A Designed Minibinder for Structural Protein P5: A Worked Example

The target is structural protein P5 from Gammaproteobacteria, and the binder is a small helical protein of 76 residues.

Target sequence: MKRTNDLPRGIRNNNPLNIRKTSDNWQGATGDDGEFVIFESPVKGIRAASRILRNYSDNHGLNTVFGIIMRWAPPSENDSTGYIDSVSAKIGLGRNEVLRSYDYPDLIKAMIYHENGQQPYSESVINSGFKEGFYT

Starting binder sequence: DKLKRFFSKVDEVEKGSNKSTAKGAAKAGQQFFSVYYSIKEELKKKGEAFSKEEEKVIAKFFKEQREEYDKKFGKY

Here is the predicted structure of the unmutated complex.
């Protein structure tokens, strides 16, 4: 049983992948908590994360668990090797396997679990956010 | 030592890299991280690890690489 203020920061902020405040104007952003963006809904937070992942693939050539996590959660602030191993195991893909579009919802769920210690969102919420961000 | 090994391999990656484009810089970053990951895995097989002090030096390197990358190509 969890009250809203007992939830992980990312879940409270509707920003389950912990996107940091920048000059970017994210659709559905309503503010920030001093460090991280706050979104109006988890669909919007997942949308923003999915747009970043699309940009990684299209413009940075980062389309594997290894490449994505190295950028998302660099060793300067994270146990990046542990994160990579956890996500790779959870989605059942090798760390250097090139992700197809249809692998990304599972990737997102695994990353949310790693970031927050839980993945509370329905398939509908995950897929809606993914579709909105990755394809538009 | 372990740090010398890491930075020696990093220097080799740097010599072969083209960091003038986002894709080239991201490739170099992946290669730097691959060196780190590989050495950690080799050490783990021997029951060894980078020390906390060694990890701090490596973390500083990756922080500096990320800051350089973000300045040139944006955070996201």
């Amino acid at each position: 049983m969890k009250r809203t203020n007992d939830l992980p920061r990312g879940i409270r902020n509707n920003n389950p992948l912990n996107i940091r405040k920048t000059s970017d104007n994210w659709q559905g952003a309503t503010g920030d908590d001093g460090e991280f963006v706050i979104f109006e809904s988890p669909v919007k937070g997942i949308r923003a994360a999915s747009r970043i992942l699309r940009n990684y693939s299209d413009n940075h050539g980062l389309n594997t668990v290894f490449g994505i996590i190295m950028r998302w959660a660099p060793p300067s602030e994270n146990d990046s090797t542990g994160y990579i191993d956890s996500v790779s195991a959870k989605i059942g893909l090798g760390r250097n396997e090139v992700l197809r579009s249809y692998d990304y919802p599972d990737l997102i769920k695994a990353m949310i679990y790693h970031e927050n210690g839980q993945q509370p969102y329905s398939e509908s919420v995950i897929n809606s956010g993914f579709k909105e961000g990755f394809y538009t | 030592d372990k740090l010398k090994r890491f930075f020696s391999k990093v220097d080799e990656v740097e010599k072969g890299s083209n960091k003038s484009t986002a894709k080239g810089a991201a490739k170099a970053g992946q290669q730097f991280f691959s060196v780190y990951y590989s050495i950690k895995e080799e050490l783990k097989k021997k029951g060894e690890a980078f020390s906390k002090e060694e990890e701090k030096v490596i973390a500083k390197f990756f922080k500096e690489q990320r800051e350089e990358y973000d300045k040139k190509f944006g955070k996201y």

Every structure and every binding outcome below is computed, not measured, and whether any of these designs binds in reality is unknown.

The site on the target combines helices and loops. Its greasy part includes F66, M70, P75 and I84, with S80 and T81 alongside. Around this lie charged residues, R20, R71, D85 and R95, and the aromatic ring of H60. The binder meets the site with its second and third helices and its C-terminal tail. In helix 2, F33 sits over the greasy patch, Y37 packs on F66, T81 and R95 and hydrogen-bonds to D85, and K23 and A26 lie against H60. In helix 3, F62 and K63 face P75 and S76, while R66, Y69 and D70 gather near R71. In the tail, Y76 packs on I19, T22 and I52. Each trial below changes one or two binder residues in the best design so far.

Trial 1 makes the change F62Y. It leaves the binder's predicted hold on the target looser than in the best design so far, which stays as it was. F62, in helix 3, packs on the target's P75. With tyrosine there, the model gives no reliable placement for the side chain, so its new contacts cannot be read. Tyrosine is phenylalanine plus a polar hydroxyl, and that group may suit a greasy contact with proline poorly.

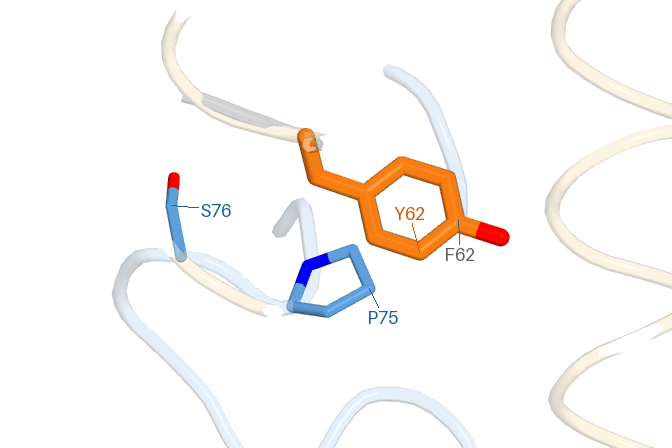
F62Y in close-up, with the old side chain in gray, the new one in orange and the target's P75 and S76 in blue. In every panel, a dashed line is a polar contact in that particular model; the description keeps to bonds found in a majority of the models.

Trial 2 makes the change K23Q. Here is the takeaway: binding is predicted to deteriorate, and the best design so far is kept. K23, in helix 2, packs on the target's N59 and H60. The position of Q23 is not predicted with confidence. Glutamine is shorter than lysine and uncharged, so lost reach or lost charge may be responsible.

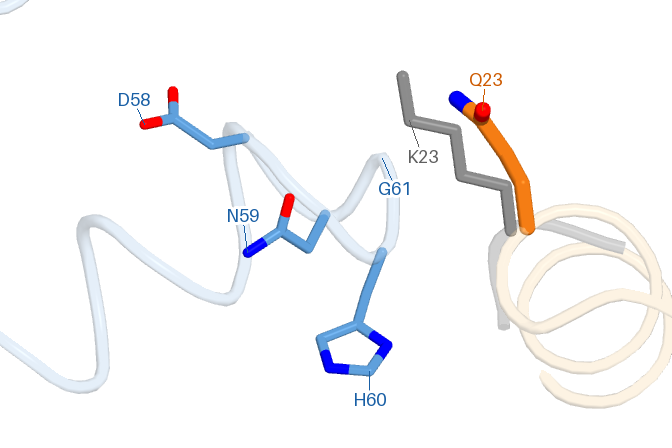
K23Q in close-up, beside the target's D58, N59, H60 and G61.

Trial 3 makes two changes, K23E and F33L. For binding to the target, the pair is predicted to be strongly harmful, and it is not carried forward. K23 packs on N59 and H60; F33 packs on F66, M70, P75, S80, T81 and I84, the broadest contact in helix 2. Neither new side chain is placed reliably. Leucine lacks the aromatic ring of phenylalanine, which may leave this broad patch less well covered, but the trial cannot separate that from the reversed charge at position 23.

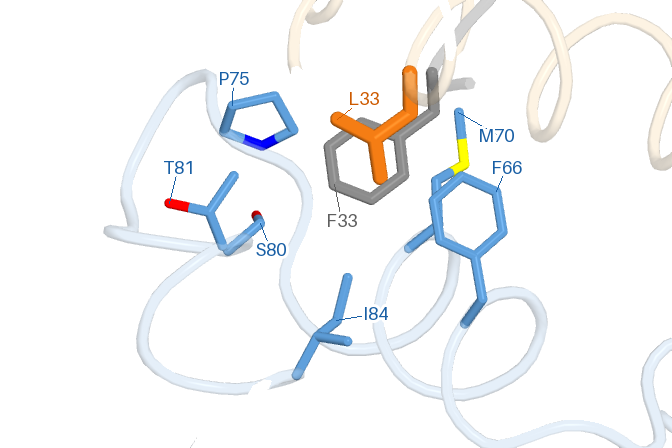
F33L in close-up, with the target's F66, M70, P75, S80, T81 and I84.

Trial 4 makes two changes, Q30E and R66Q. Incorporating them together is predicted to boost affinity by a large margin, and both are carried forward. In helix 2, Q30 packs on L62, G67 and M70; E30 keeps G67 and M70 and touches F66 instead of L62. In helix 3, the side chain of R66 hydrogen-bonds to the backbone of the target's R71 and packs on it, yet sets two positive charges close together. Q66 packs on P74 instead. Relief of that repulsion may help, although the trial does not show which change matters more.

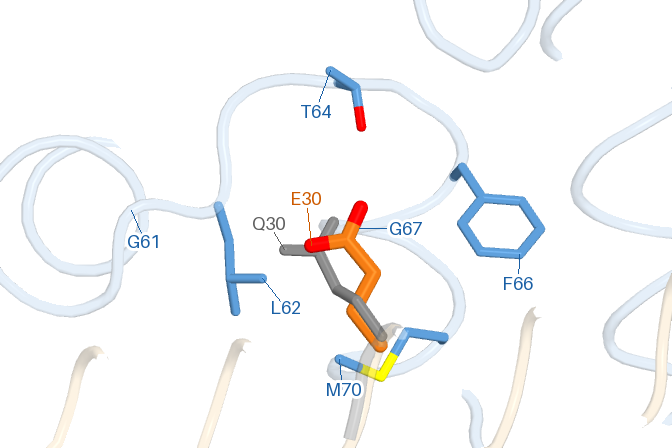
Q30E in close-up, with the target's G61, L62, T64, F66, G67 and M70.

Trial 5 makes two changes, K63L and D70I. Introduced into this binder, they are a severe predicted setback for binding, and the best design so far stands. K63 packs on the target's S76, and D70 forms a salt bridge with R71. Neither replacement has a dependable predicted position. Isoleucine carries no charge and cannot form that salt bridge, a likely part of the loss, but the share due to K63L is unknown.

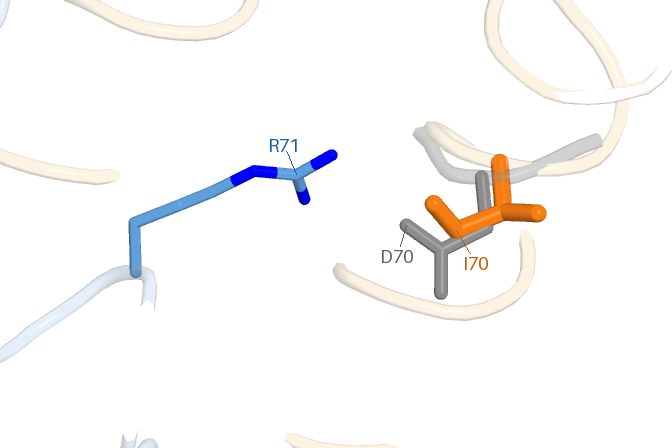
D70I in close-up near the target's R71, with the variant laid onto the earlier design's pose.

Trial 6 makes the change E30F. It leaves the binder's predicted hold on the target much looser than in the best design so far, which is retained. E30 packs on F66, G67 and M70. The model cannot place F30 with confidence, so the contacts do not show what goes wrong. Phenylalanine is bulky and uncharged, and either property may be at fault, even beside greasy neighbors.

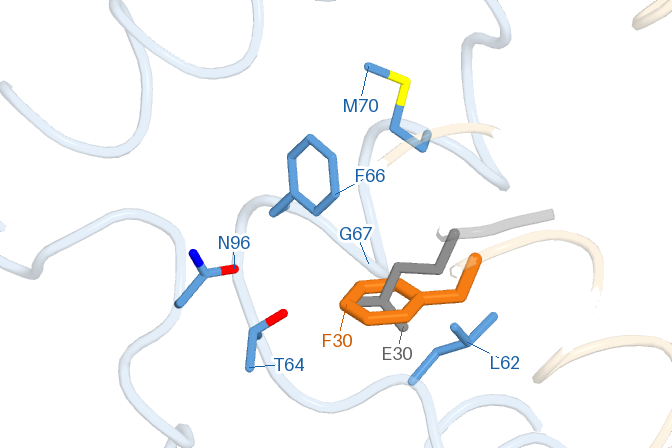
E30F in close-up, with the target's L62, T64, F66, G67, M70 and N96.

Trial 7 makes the change Q65E. Here is the takeaway: binding is predicted to improve, and E65 joins the best design so far. Q65, in helix 3, has no steady contact with the target. E65 forms a salt bridge with the target's R71, while D70 gives up its own salt bridge with that residue. A22 also comes to pack on H60. The new pairing of opposite charges probably contributes, though it replaces one salt bridge with another rather than adding to the total.

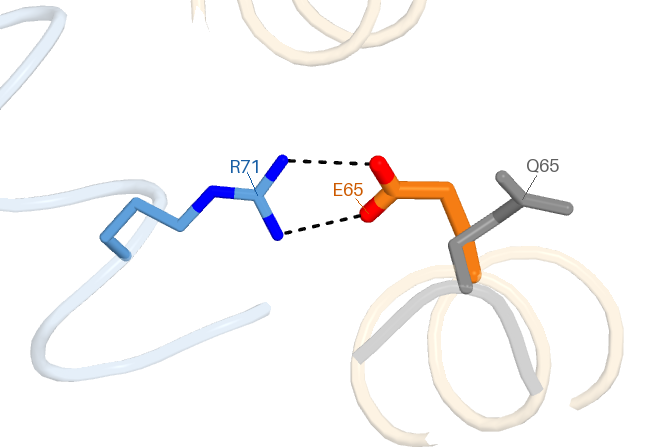
Q65E in close-up, beside the target's R71.

Trial 8 makes the change E30Q. For binding to the target, it is predicted to be harmful, and E30 is kept. Both E30 and Q30 pack on L62, G67 and M70, so the listed contacts do not explain the result. The two side chains are similar in size and differ mainly in charge, which suggests that a negative charge is favored here. This single change also supports a share for E30 in the gain of trial 4.

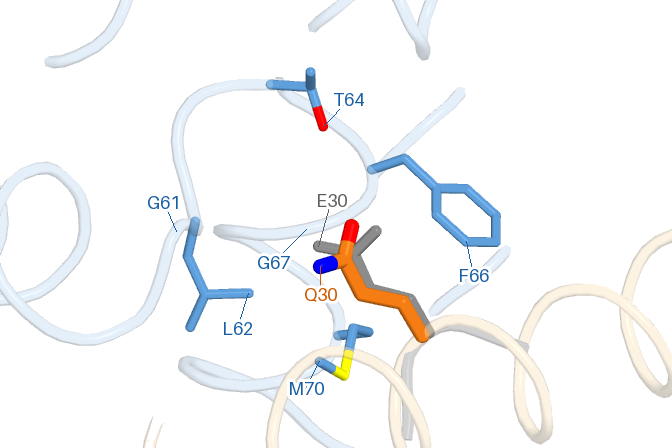
E30Q in close-up, with the target's G61, L62, T64, F66, G67 and M70.

Trial 9 makes two changes, R5E and A28T. Incorporating them is predicted to boost affinity, and both are carried forward. Position 5 lies in helix 1 and position 28 in helix 2, and neither has a steady contact with the target before or after the change. The interface therefore offers no explanation, and the trial does not show whether one change or both are responsible.

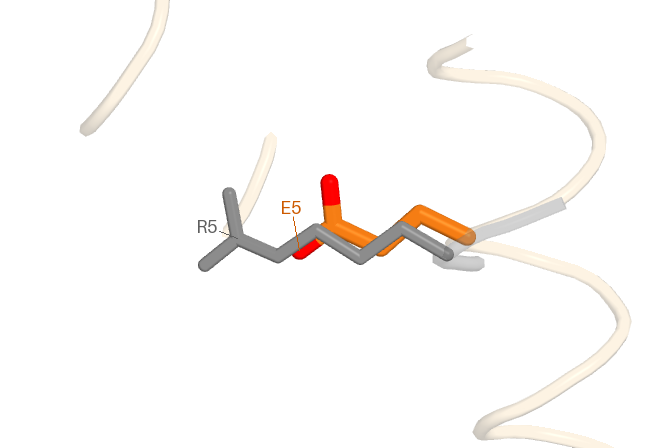
R5E in close-up, where no target residue is close enough to be drawn.

Trial 10 makes two changes, Y37M and K63N. Introduced into this binder, they are a severe predicted setback for binding, and neither is kept. Y37 packs on F66, T81, D85 and R95 and hydrogen-bonds to D85, while K63 packs on S76. Neither M37 nor N63 is placed reliably. Methionine has neither the ring nor the hydroxyl of tyrosine, so it probably serves this mixed greasy and polar spot less well; the effect of K63N cannot be separated.

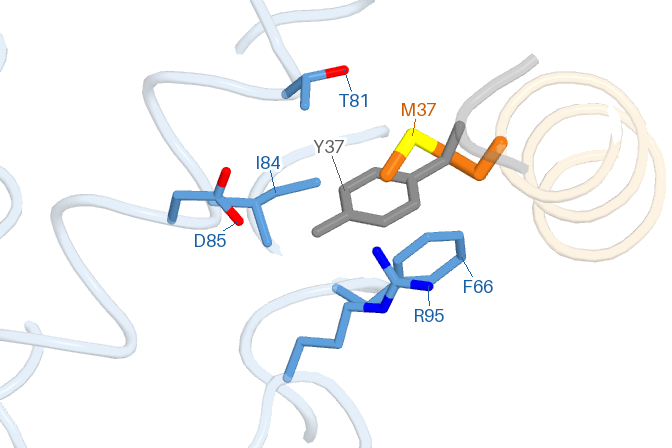
Y37M in close-up, with the target's F66, T81, I84, D85 and R95.

Trial 11 makes two changes, A25Y and Y36N. Together they leave the binder's predicted hold on the target much looser than in the best design so far, which is unchanged. A25 makes only slight contact with R71, and Y25 makes no steady one. Y36 packs on P75 and T81; N36 retains just a faint contact with P75. Nearby, F33 and K40 lose contact with T81, and Y37 no longer packs on D85. A59 gains packing on S76 and D70 a salt bridge with R71. Losing the aromatic ring at position 36 is a plausible cause, but A25Y may contribute.

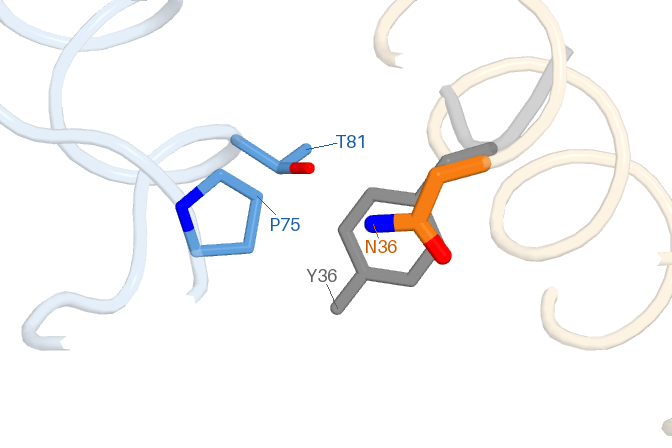
Y36N in close-up, with the target's P75 and T81.

Trial 12 makes the change E65Q. Here is the takeaway: binding is predicted to deteriorate, so E65 stays. The salt bridge from E65 to R71 disappears, and Q65 finds no steady partner. D70 picks up a salt bridge with R71, and the backbones of G74 and K75 hydrogen-bond to it, while Q66 loses its hydrogen bond to R71 and Y76 its packing on R20. The new contacts evidently do not compensate in the prediction, which suggests that a negative charge at position 65 is worth keeping.

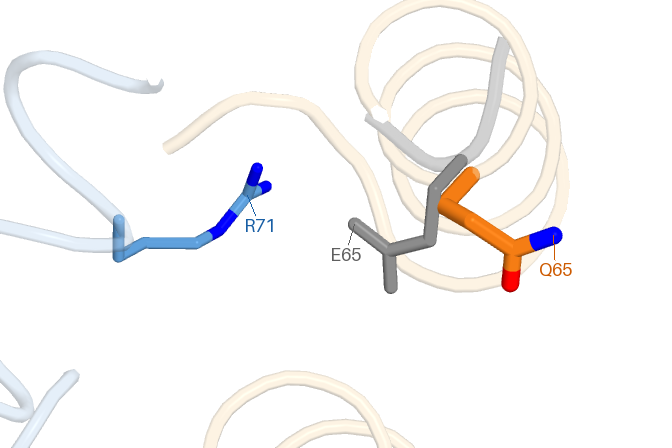
E65Q in close-up, beside the target's R71.

Trial 13 makes two changes, K23Q and E30Q. For binding to the target, the pair is predicted to be strongly harmful, and it is dropped. K23 packs on N59 and H60, whereas Q23 reaches only H60. At position 30, glutamine keeps G67 and M70 and adds L62, so contact is not lost there. Each change removes a charge, and both may contribute, as each is also predicted to be harmful when made alone.

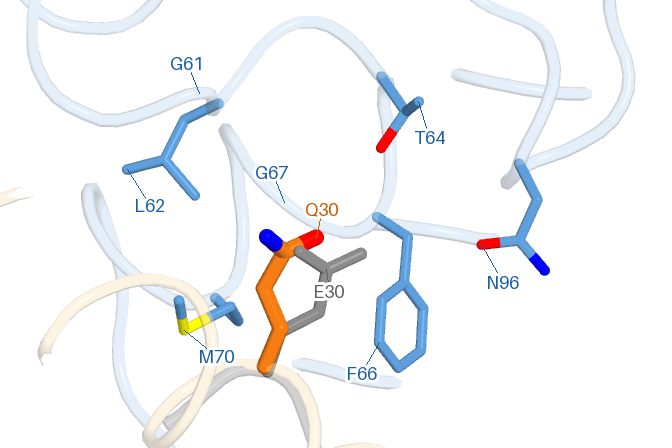
E30Q in close-up, with the target's G61, L62, T64, F66, G67, M70 and N96.

Trial 14 makes two changes, A59G and K63P. Incorporating them is predicted to reduce affinity by a large margin, and the best design so far remains. A59 lightly touches P75 and S76, and K63 packs on S76. Neither new residue has a trustworthy predicted position. Both glycine and proline tend to weaken a helix, so helix 3 may no longer present its side chains properly.

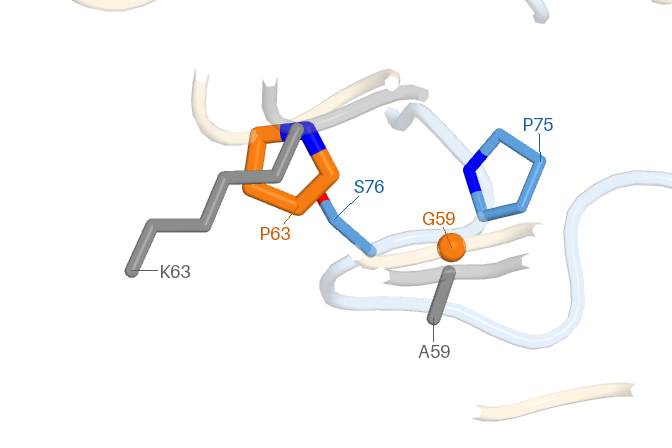
A59G and K63P in close-up near the target's P75 and S76, with the variant laid onto the earlier design's pose.

Trial 15 makes two changes, E41P and Y69L. Introduced into this binder, they are a severe predicted setback for binding, and neither is carried forward. E41 lies close to D85, a pairing of like charges, and P41 has no steady contact. Y69 packs on H60 and R71 and hydrogen-bonds to H60; L69 keeps only R71. A22 also leaves H60, Y36 leaves T81 and Y37 stops packing on D85, despite gains by A59 at S76 and by D70 and G74 at R71. Proline tends to disrupt a helix and leucine cannot replace tyrosine's hydrogen bond, so either change may be to blame.

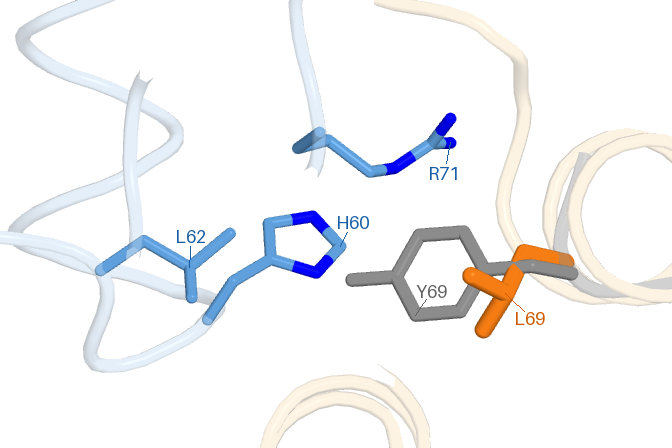
Y69L in close-up, with the target's H60, L62 and R71.

Trial 16 makes the change Y76D. It leaves the binder's predicted hold on the target much looser than in the best design so far, which is kept. Y76, in the tail, packs on I19, R20, T22, W26 and I52. Its side chain hydrogen-bonds to the backbone of R20, and its own backbone hydrogen-bonds to N55. D76 is not placed with confidence. Aspartate is small, charged and without a ring, so it probably cannot replace such broad packing.

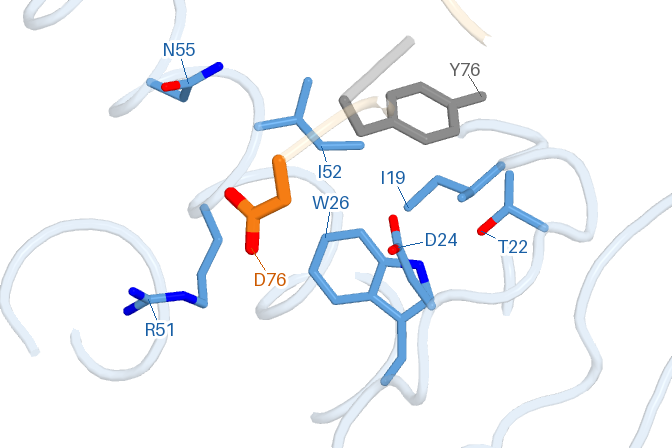
Y76D in close-up, with the target's I19, T22, D24, W26, R51, I52 and N55.

Trial 17 makes two changes, A26F and Y37F. Here is the takeaway: binding is predicted to deteriorate severely, and the best design so far holds its place. A26 packs on H60 and L62; Y37 packs on F66, T81, D85 and R95 and hydrogen-bonds to D85. Neither phenylalanine is placed reliably. F37 lacks the hydroxyl needed for tyrosine's hydrogen bond, and F26 is far larger than alanine, so both are plausible causes that the trial cannot tell apart.

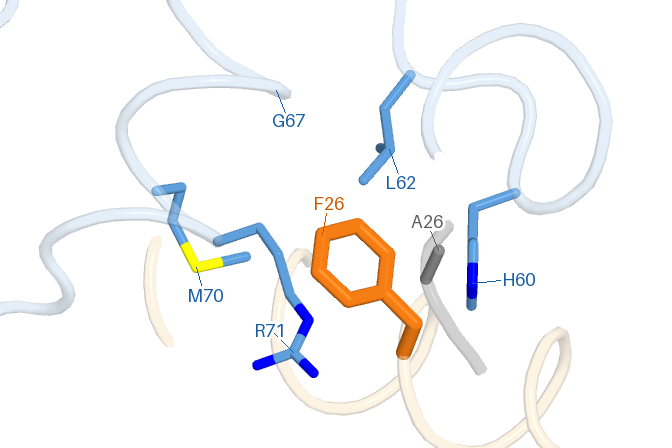
A26F in close-up, with the target's H60, L62, G67, M70 and R71.

Trial 18 makes two changes, Y36F and E65L. For binding to the target, the pair is predicted to be harmful, and it is not kept. F36 packs on P75 and T81 just as Y36 does. L65, however, loses the salt bridge with R71. D70 forms one instead, and the backbones of G74 and K75 hydrogen-bond to R71, while A22 loses H60 and Q66 its hydrogen bond to R71. The lost charge at position 65 is a likely contributor; a cost from Y36F cannot be excluded.

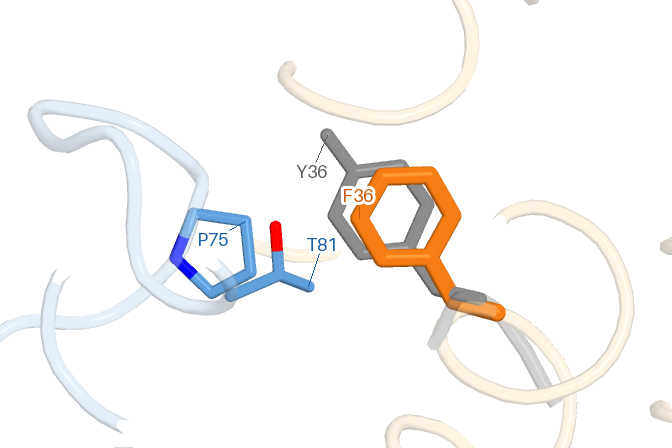
Y36F in close-up, with the target's P75 and T81.

Trial 19 makes two changes, A26V and Y37E. Incorporating them is predicted to reduce affinity by a large margin, and neither is adopted. V26 keeps L62 but loses H60. E37 forms a salt bridge with R95 and a hydrogen bond to T81, but gives up the packing on F66 and the contacts with D85. Elsewhere, K23 leaves N59 and H60, and F33 leaves I84. A new salt bridge apparently does not make up for tyrosine's lost contacts, though A26V may share the blame.

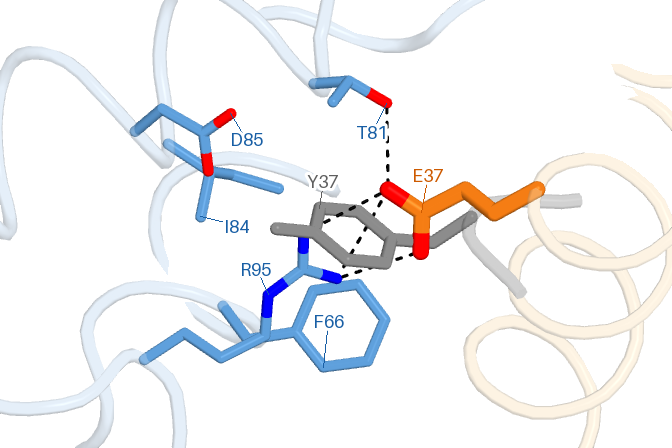
Y37E in close-up, with the target's F66, T81, I84, D85 and R95.

The overall best is the design from trial 9, which carries Q30E, R66Q, Q65E, R5E and A28T. It is predicted to bind far better than the starting design.

Final binder sequence: DKLKEFFSKVDEVEKGSNKSTAKGAAKTGEQFFSVYYSIKEELKKKGEAFSKEEEKVIAKFFKEEQEEYDKKFGKY

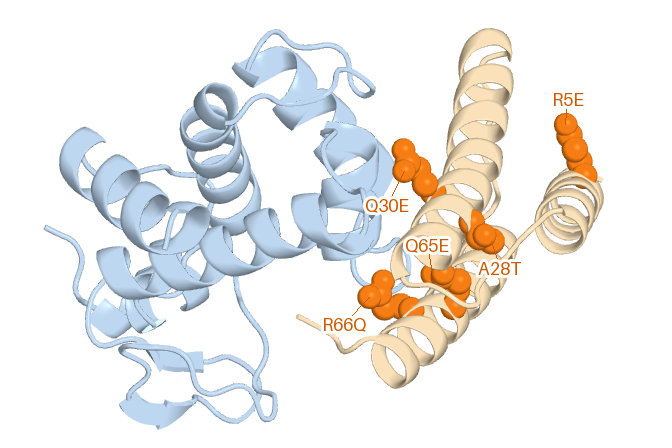
The whole final complex, with the target in pale blue, the binder in pale orange and the side chains that differ from the start shown as orange spheres.

What does this target want from a binder? The predictions favor aromatic side chains over its greasy patches. F62 against P75 and Y76 in the pocket of I19, T22, W26 and I52 have the clearest support, since each was changed alone. F33, Y36, Y37 and Y69 also look valuable, but every change there came with another, so their individual worth is less certain. At position 37, methionine, phenylalanine and glutamate all appear in strongly unfavorable pairs, which hints that both the ring and the hydroxyl matter.

Charge needs equal care. The predictions favor a negative side chain at position 65, facing the target's R71, and at position 30, where the contacts do not reveal why. They favor lysine at position 23, beside N59 and H60. Glutamine at position 66 avoids placing a positive charge near R71, but its own benefit is not isolated. The gain from R5E and A28T, away from the interface, remains unexplained.

The predictions advise against bulk at position 30, and less firmly against enlarging A26. They also give reason for caution with proline or glycine in the binding helices, and with replacing K63, although those changes were tried only in pairs. The broader lesson is that a new contact is not automatically a gain: its value depends on what the binder gives up to make it.